# Interface mutations in a nanobody designed against an Exiguobacterium UspA domain

The target is a UspA domain-containing protein from Exiguobacterium.

Target sequence: MGKVFLAADGSAHSKRALEKAIQLAKASDASIDIVHVVSAKESKEAALNSTGKIDLETKRQQMLQPLFDQIVAAGLEYEYIELRGEPDIELVKYANHQPYEYVVVGSRGLNTFQEFVLGSVSHKLAKRALAPVIIVK

Starting nanobody, numbered sequentially along the chain: QLQLVESGGGLVQAGGSMRLSCAASGFTDSLIIGWHRQAPGKQRELVAKIYLTVAYYDDSVKGRFTISRDNTKNTVYLQMNSLKVEDTAVYYCAALDIASESDDYYWGQGTQVTVSS

This is the structural model for those sequences.
């Protein structure tokens, strides 16, 4: 029984990355670990602009729920993992903490200043993950 | 600065076994440590790497080679069994610190492994 790692942030790139992760998990008879990193900046901004921790968690659920629903609809098992820290570091640590069949990541999120540039997360995972890395544009 | 020193290389007959050691000047839980090899006239290639307890092997060595680490000795081992003539190469220990912003590897000096038929 294998596992596929998916780095997720709710962007269009993450949604296309999920489609690939589902394909790979089905082919490998594997479950999916959906991994999201909450940065210190993200947590601070949400706290300043919201009524508290519950509102932050609700916003994250709304962002990610379509991904969870799609995995379930595909007949696959998944686990949601929420990490805190710098995404570049925490995703690599988690991708390497156990054997994964594949590490799947989108090239970057929406609305970045530099369109079509390989993001810091995808670059670090490609360089540093032990498992094969699939970067989905 | 992290320093890596390989040992254990030498001459061995095909079908034999050999164990390489890589002593590091300091271990952290952020290090990916592995072995690369370079045969004469060829590019350096990854053999195996380990992060904590999780290992990855090149297909050419799966089932024959085993990588392991001993944190109490700051040492990574490569156990090579069922050696073939094509395993002849200089074997280099390499480390990458995933907590660092740099993607540069730390390299050892290399140890020669020669497999005779």
């Amino acid at each position: 029984m294998g596992k596929v790692f998916l780095a997720a942030d709710g962007s269009a790139h993450s949604k296309r990355a999920l489609e690939k992760a589902i394909q790979l998990a089905k082919a490998s008879d594997a479950s999916i670990d959906i991994v999201h990193v909450v940065s210190a900046k993200e947590s601070k901004e949400a706290a300043l602009n919201s009524t508290g921790k519950i509102d932050l968690e609700t916003k994250r659920q709304q962002m990610l729920q379509p991904l969870f629903d799609q995995i379930v609809a595909a007949g696959l098992e998944y686990e949601y993992i929420e990490l805190r820290g710098e995404p570049d570091i925490e995703l690599v640590k988690y991708a390497n903490h156990q054997p994964y069949e594949y590490v799947v990541v989108g090239s970057r999120g929406l609305n970045t200043f530099q369109e079509f540039v390989l993001g810091s997360v995808s670059h670090k995972l490609a360089k540093r993950a032990l498992a094969p890395v699939i970067i989905v544009k | 600065q992290l320093q890596l020193v390989e040992s254990g290389g030498g001459l061995v007959q095909a079908g034999g076994s050999m164990r390489l050691s890589c002593a590091a000047s300091g271990f952290t839980d952020s290090l990916i440590i592995g072995w690369h090899r370079q045969a004469p006239g060829k590019q350096r290639e990854l053999v195996a790497k380990i992060y904590l307890t999780v290992a990855y092997y090149d297909d050419s060595v799966k089932g024959r080679f085993t990588i392991s680490r001993d944190n109490t000795k700051n040492t990574v081992y490569l156990q090579m069994n069922s050696l073939k003539v094509e395993d002849t190469a200089v074997y280099y220990c390499a480390a990458l610190d995933i907590a660092s912003e740099s993607d540069d590897y730390y390299w050892g000096q290399g140890t020669q492994v020669t497999v005779s038929s």

All structures and binding outcomes described here are computational estimates, and none has been measured.

Step 1. The model says Lys49→Tyr/Ile98→Leu greatly weakens the interface relative to the starting design, which remains the parent. In that design, Lys49 in CDR2 rests against target Leu130, while Ile98 in CDR3 lies against target Val92, Lys93 and Arg128 and makes a backbone hydrogen bond to that arginine. The mutant cannot be placed reliably on the target. Either the added ring or the altered branching could disturb the fit.

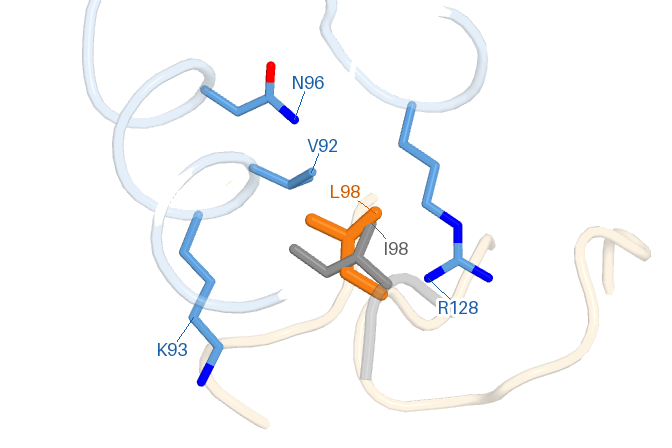
Ile98→Leu beside target Val92, Lys93, Asn96 and Arg128, with the old side chain in gray, the new one in orange and target residues in blue. The close-ups each come from a single predicted structure, whose polar contacts are dashed; the text follows the consensus of the predictions, so the two can differ.

Step 2. Ser102→Tyr, when placed in the parent, shifts predicted binding unfavorably and is not kept. Ser102 in CDR3 makes a backbone hydrogen bond to target Arg128, whereas the tyrosine variant has no dependable binding geometry. A large ring may be hard to accommodate where the loop runs so close to the target.

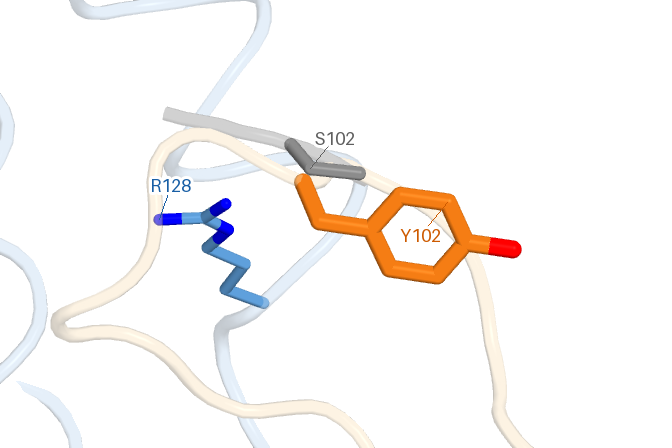
Ser102→Tyr beside target Arg128.

Step 3. The predicted outcome of Asp103→Glu is a strongly destabilized complex, so the parent stands. Asp103 in CDR3 engages a basic target helix, hydrogen bonding to His123, forming salt bridges with Lys124 and Arg128, and leaning on Lys127. Glutamate keeps the charge but gives no trustworthy docked structure, suggesting that one extra methylene is enough to misplace the carboxylate.

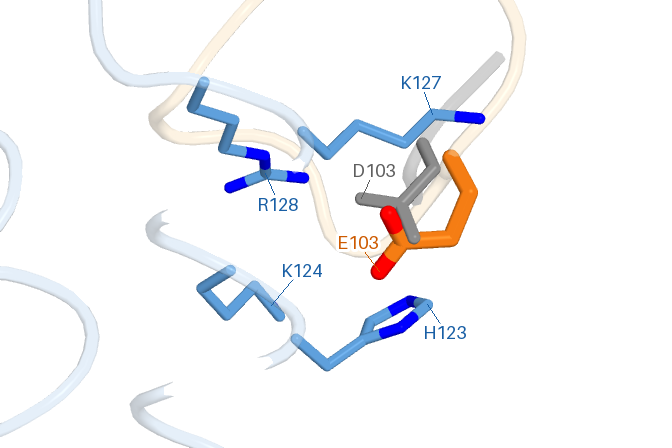
Asp103→Glu with target His123, Lys124, Lys127 and Arg128.

Step 4. According to the model, Leu96→Lys severely weakens the interface, and it is dropped. Leu96 in CDR3 sits against target Arg128, and with lysine there the binder's placement becomes uncertain. Repulsion from target Lys127 and Arg128 is a likely cause.

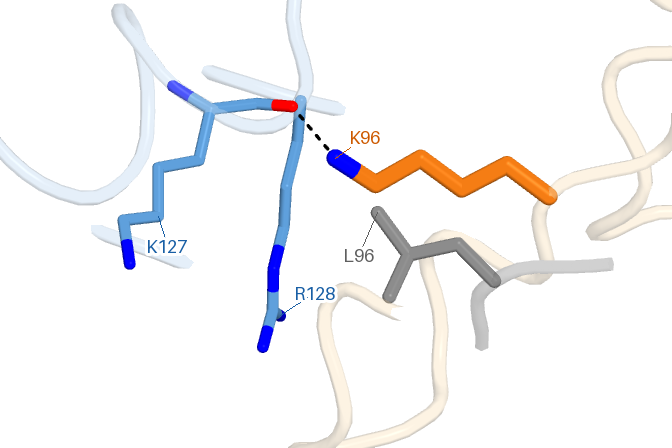
Leu96→Lys near target Lys127 and Arg128.

Step 5. Introduced into the parent, Tyr56→Arg/Tyr105→Asp shifts computed binding favorably, and the double mutant becomes the parent. In CDR2, Tyr56 touches only target Leu130, whereas Arg56 extends along the same target loop to Ala131 and Pro132 as well. In CDR3, Asp105 turns a glancing contact with target Lys127 into a salt bridge, and binder Leu96 also comes to rest on that lysine. Broader loop coverage and charge pairing are both plausible contributors, but this step does not separate them.

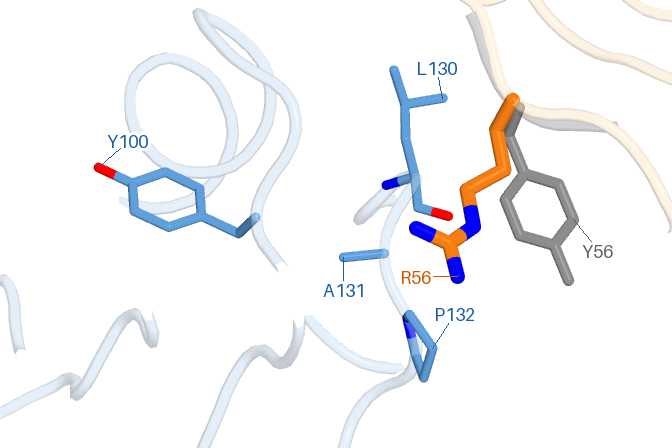
Tyr56→Arg with target Tyr100, Leu130, Ala131 and Pro132.

Step 6. The computed outcome of Lys49→Val/Glu101→Gln is a less stable complex, and neither mutation is retained. Val49 still touches target Leu130 but lacks the hydrogen bond that Lys49 makes to the backbone of target Ala129 in this parent. Glu101 has a backbone hydrogen bond to target Lys124, while Gln101 only grazes target Asp88, Ile89, Lys124 and Arg128. Either lost bond could matter, as could removing an acid near the basic helix.

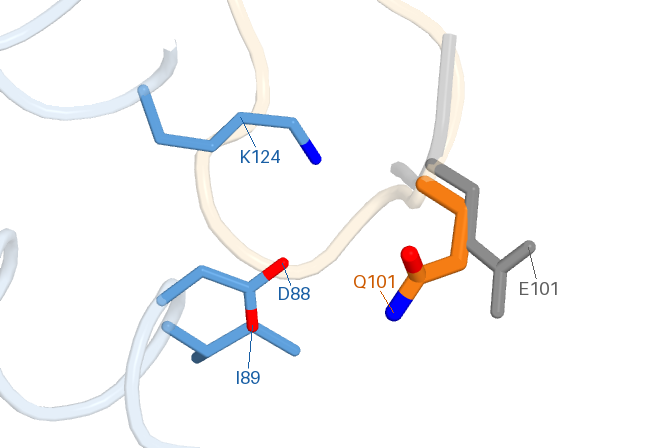
Glu101→Gln with target Asp88, Ile89 and Lys124.

Step 7. The model says Ala99→Arg strengthens the interface, and it is carried forward. Ala99 in CDR3 has no consistent contact with the target. Arg99 brings a positive charge close to target Lys93, which is also positive, and binder Ile98 loses its packing against target Arg128. These contacts do not explain the gain.

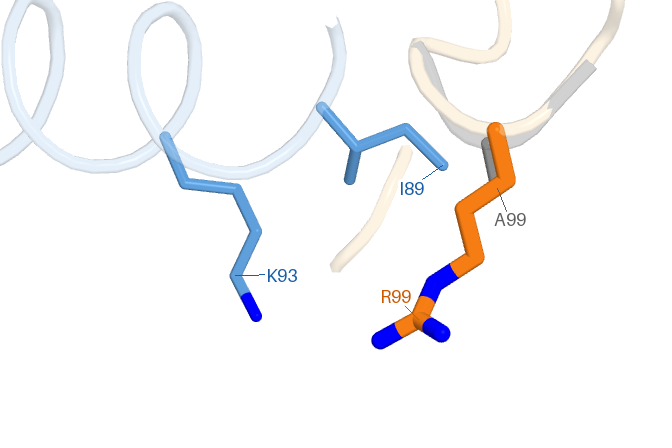
Ala99→Arg near target Ile89 and Lys93.

Step 8. Asp105→Gln, when placed in the parent, leaves predicted binding about where it was, and Asp105 stays. In this parent the aspartate only brushes target Lys127. Glutamine makes no persistent contact, and binder Leu96 loses its own contact with that lysine. The charge at position 105 therefore seems to contribute little in this background.

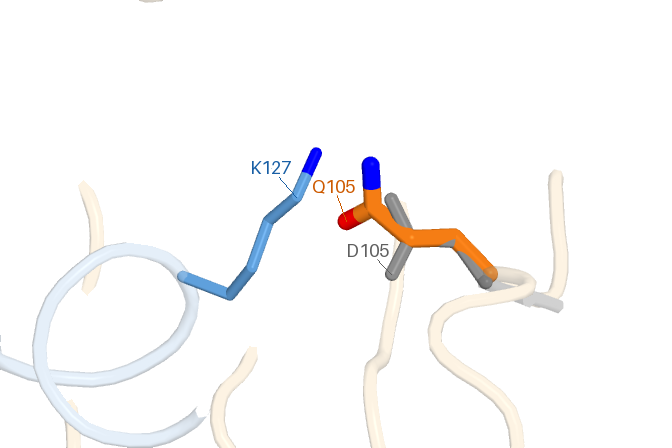
Asp105→Gln beside target Lys127.

Step 9. The expected outcome of Lys49→Trp/Arg56→Met is a much less stable complex, so both are discarded. Both parent residues lie against target Leu130, and Arg56 also reaches target Pro132. The model finds no convincing arrangement for the mutant. Together with step 1, this suggests that an aromatic ring crowds position 49, although a second mutation is present each time.

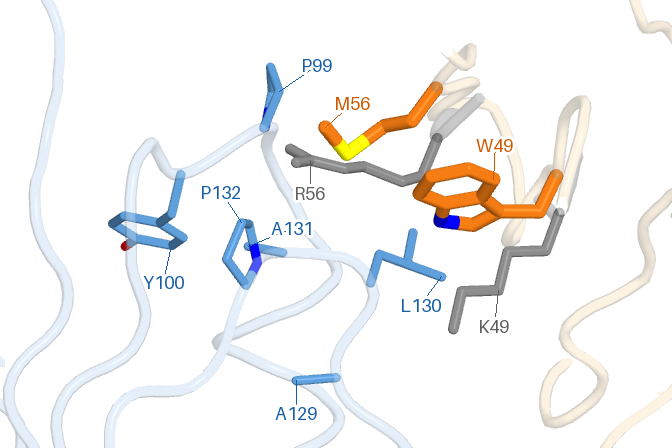
Lys49→Trp/Arg56→Met with target Pro99, Tyr100, Ala129, Leu130, Ala131 and Pro132.

Step 10. In the model, Asp103→Asn/Asp105→Val sharply weakens the interface, and the parent is kept. The pair removes two CDR3 acids facing the basic helix, and the resulting complex is too uncertain to interpret. Asparagine resembles Asp103 in shape but cannot form its salt bridges to target Lys124 and Arg128. Since position 105 tolerates losing its charge in step 8, position 103 is the likelier cause, though an effect of valine cannot be excluded.

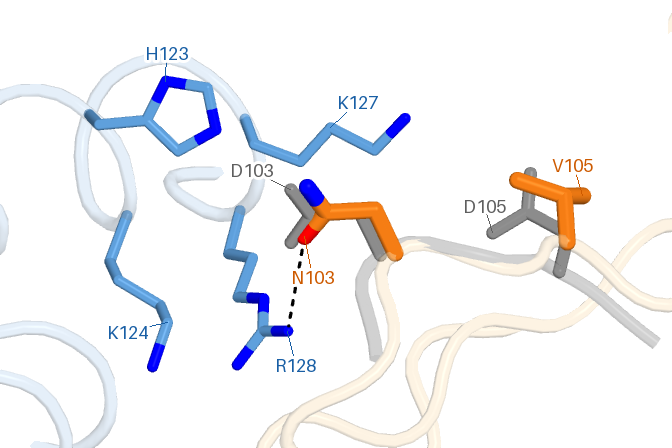
Asp103→Asn/Asp105→Val with target His123, Lys124, Lys127 and Arg128.

Step 11. Placed in the parent, Ile32→Glu shifts predicted binding very unfavorably and is rejected. Ile32 in CDR1 is in contact with target Arg128, and the glutamate variant has no well-defined position on the target. Although an acid could in principle pair with arginine, this spot appears to need a nonpolar surface for the arginine side chain to lie on.

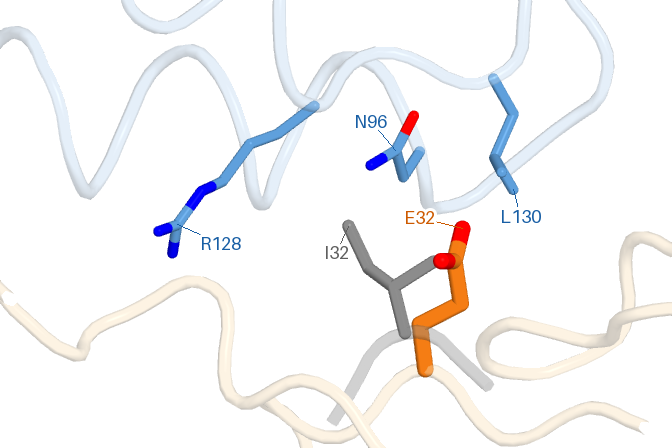
Ile32→Glu with target Asn96, Arg128 and Leu130.

Step 12. The predicted outcome of Leu96→Asp is a more stable complex, which becomes the parent. Leucine simply rests against target Lys127 and Arg128, whereas aspartate forms salt bridges with both and stays packed against the arginine. Binder Asp97 gains a backbone hydrogen bond to target Arg128, and binder Asp103 gains one to target Lys127 while giving up its salt bridge to Arg128. Given the opposite result with lysine in step 4, charge complementarity is a reasonable explanation.

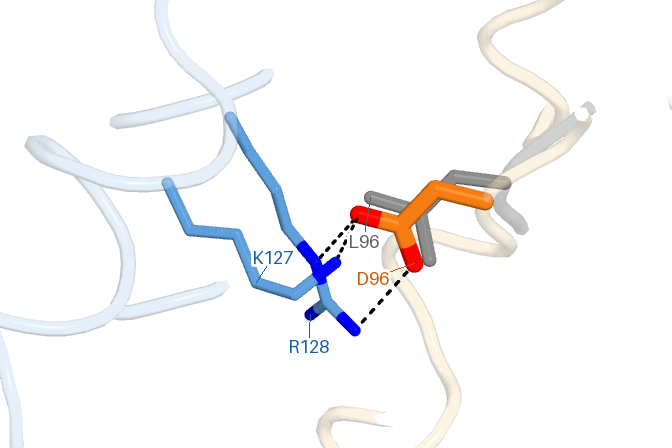
Leu96→Asp near target Lys127 and Arg128.

Step 13. The model says Ser100→Asn leaves the interface essentially intact, and the parent keeps serine. Both residues make a backbone hydrogen bond from CDR3 to target Arg128. A main-chain contact is probably insensitive to this exchange of small polar side chains.

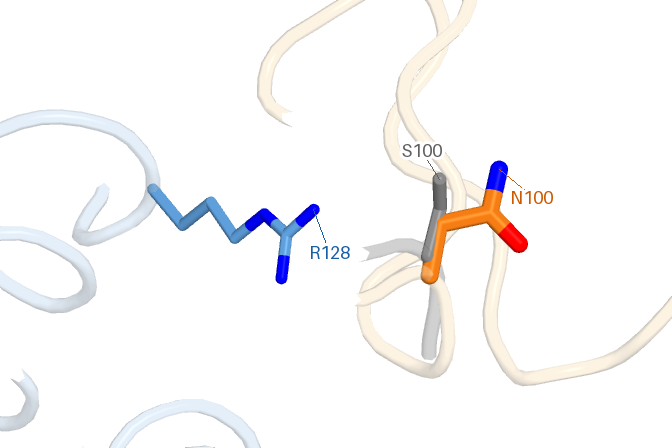
Ser100→Asn beside target Arg128.

Step 14. Lys49→Gln, when introduced into the parent, leaves computed binding roughly where it was and is not adopted. Glutamine preserves the contact with target Leu130, although binder Arg56 loses a hydrogen bond to that residue's backbone. Position 49 apparently does not need a positive charge when a flexible polar side chain fills the space.

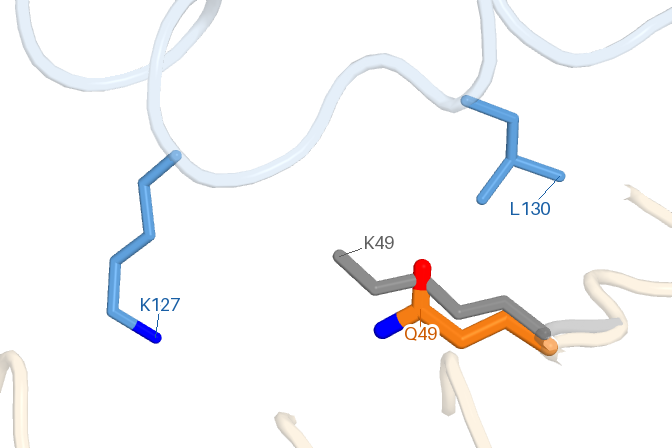
Lys49→Gln near target Lys127 and Leu130.

Step 15. The modelled outcome of Asp97→Glu is a complex of about unchanged stability, so Asp97 remains. The backbone hydrogen bond from this CDR3 position to target Arg128 persists. Binder Tyr51 and Arg99 pick up contacts with target Lys93 and Ile89, respectively, without evident benefit. Unlike position 103, this site accepts a longer acid, probably because it binds through its main chain.

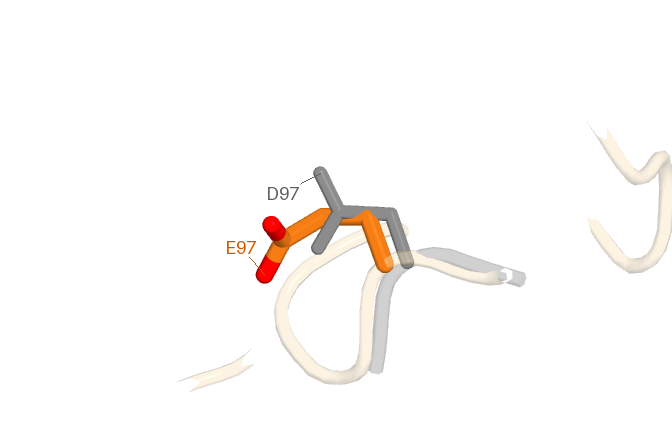
Asp97→Glu, with no target residue near enough to be drawn.

Step 16. The model indicates that Tyr51→Arg greatly weakens the interface, and tyrosine is retained. Tyr51 in CDR2 lies against target Asn96, while Arg51 meets target Lys93 instead, and binder Arg56 loses its hydrogen bond to the backbone of target Leu130. That bond also disappears in step 14 at little cost, so loss of the aromatic packing is the more plausible cause.

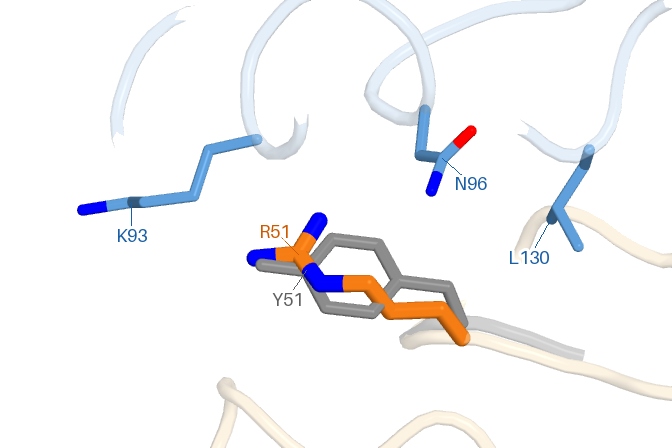
Tyr51→Arg with target Lys93, Asn96 and Leu130.

Step 17. Asp96→Tyr/Arg99→Glu, when placed in the parent, leaves predicted binding much where it was, and the parent stands. Tyr96 gives up the salt bridges to target Lys127 and Arg128, but still lies against Arg128 and hydrogen bonds to target Lys124. Glu99 replaces the like-charge approach to target Lys93 with packing and a salt bridge. Binder Asp97, Ile98 and Ser100 lose their backbone hydrogen bonds to target Arg128, while binder Asp103 gains one, along with a salt bridge to target Lys127. Binder Tyr51 also reaches target Lys93. Gains and losses may cancel, but neither mutation is tested alone.

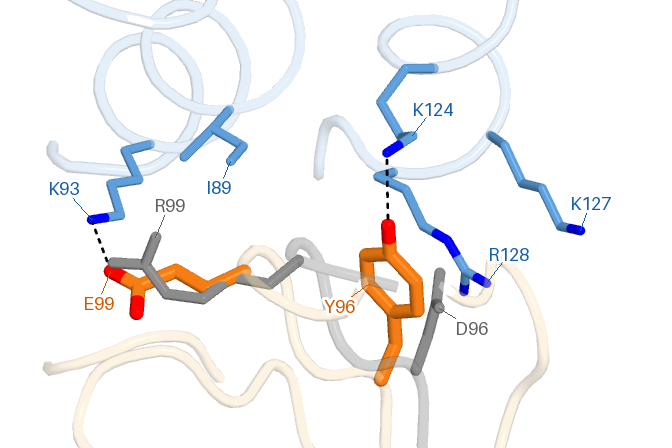
Asp96→Tyr/Arg99→Glu with target Ile89, Lys93, Lys124, Lys127 and Arg128.

Step 18. The computed outcome of Arg56→Val is a complex about as stable as the parent, which keeps arginine. Valine still touches target Leu130, but loses the hydrogen bond to its backbone and the contact with target Pro132. The longer reach of arginine thus appears dispensable here.

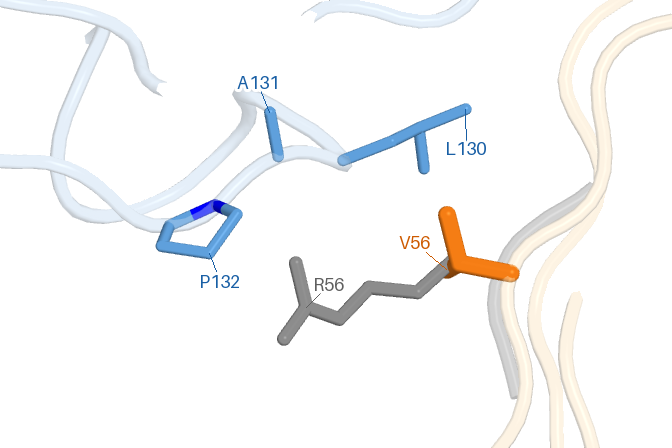
Arg56→Val with target Leu130, Ala131 and Pro132.

The best design of the series is the parent from step 12, carrying Tyr56→Arg/Leu96→Asp/Ala99→Arg/Tyr105→Asp. Its predicted binding is far better than that of the starting design, and its interface is modelled with confidence.

Final sequence: QLQLVESGGGLVQAGGSMRLSCAASGFTDSLIIGWHRQAPGKQRELVAKIYLTVARYDDSVKGRFTISRDNTKNTVYLQMNSLKVEDTAVYYCAADDIRSESDDDYWGQGTQVTVSS

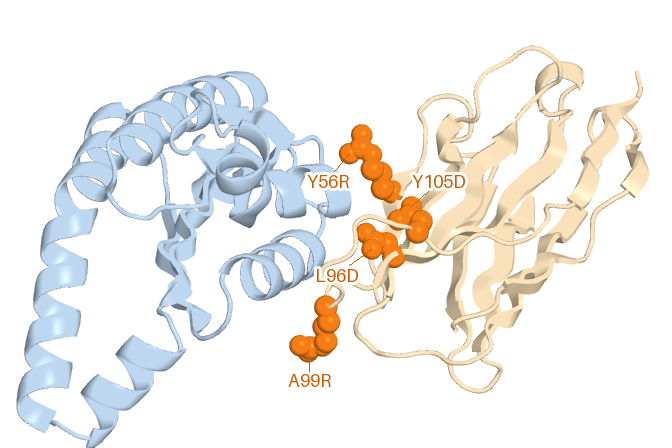
The whole final complex, with the target in pale blue, the binder in pale orange and side chains that differ from the start as orange spheres.

The predictions favor a binder that presents short acidic CDR3 side chains to the target helix bearing His123, Lys124, Lys127 and Arg128. Binder position 103 appears to need the length of aspartate and probably its charge. Aspartate also outperforms leucine at 96, although tyrosine there is comparable when paired with Glu99. Binder Ile32 and Ile98 supply nonpolar packing around target Arg128, while positions 97 and 100 hold it through the backbone and accept conservative changes. Arginine is preferred to alanine at 99 for reasons that remain unclear, and the acid at 105 may be optional, despite its salt bridge to target Lys127 in the final model.

In CDR2, the favored designs keep Tyr51 against target Asn96 and cover target Leu130 with Val54 and positions 49 and 56, where glutamine and valine, respectively, are tolerated. The predictions argue against lysine at binder position 96, glutamate at 32 or 103, arginine at 51 and tyrosine at 102. Less certainly, because the evidence comes from double mutants, they also disfavor a neutral residue at 103 and an aromatic ring at 49.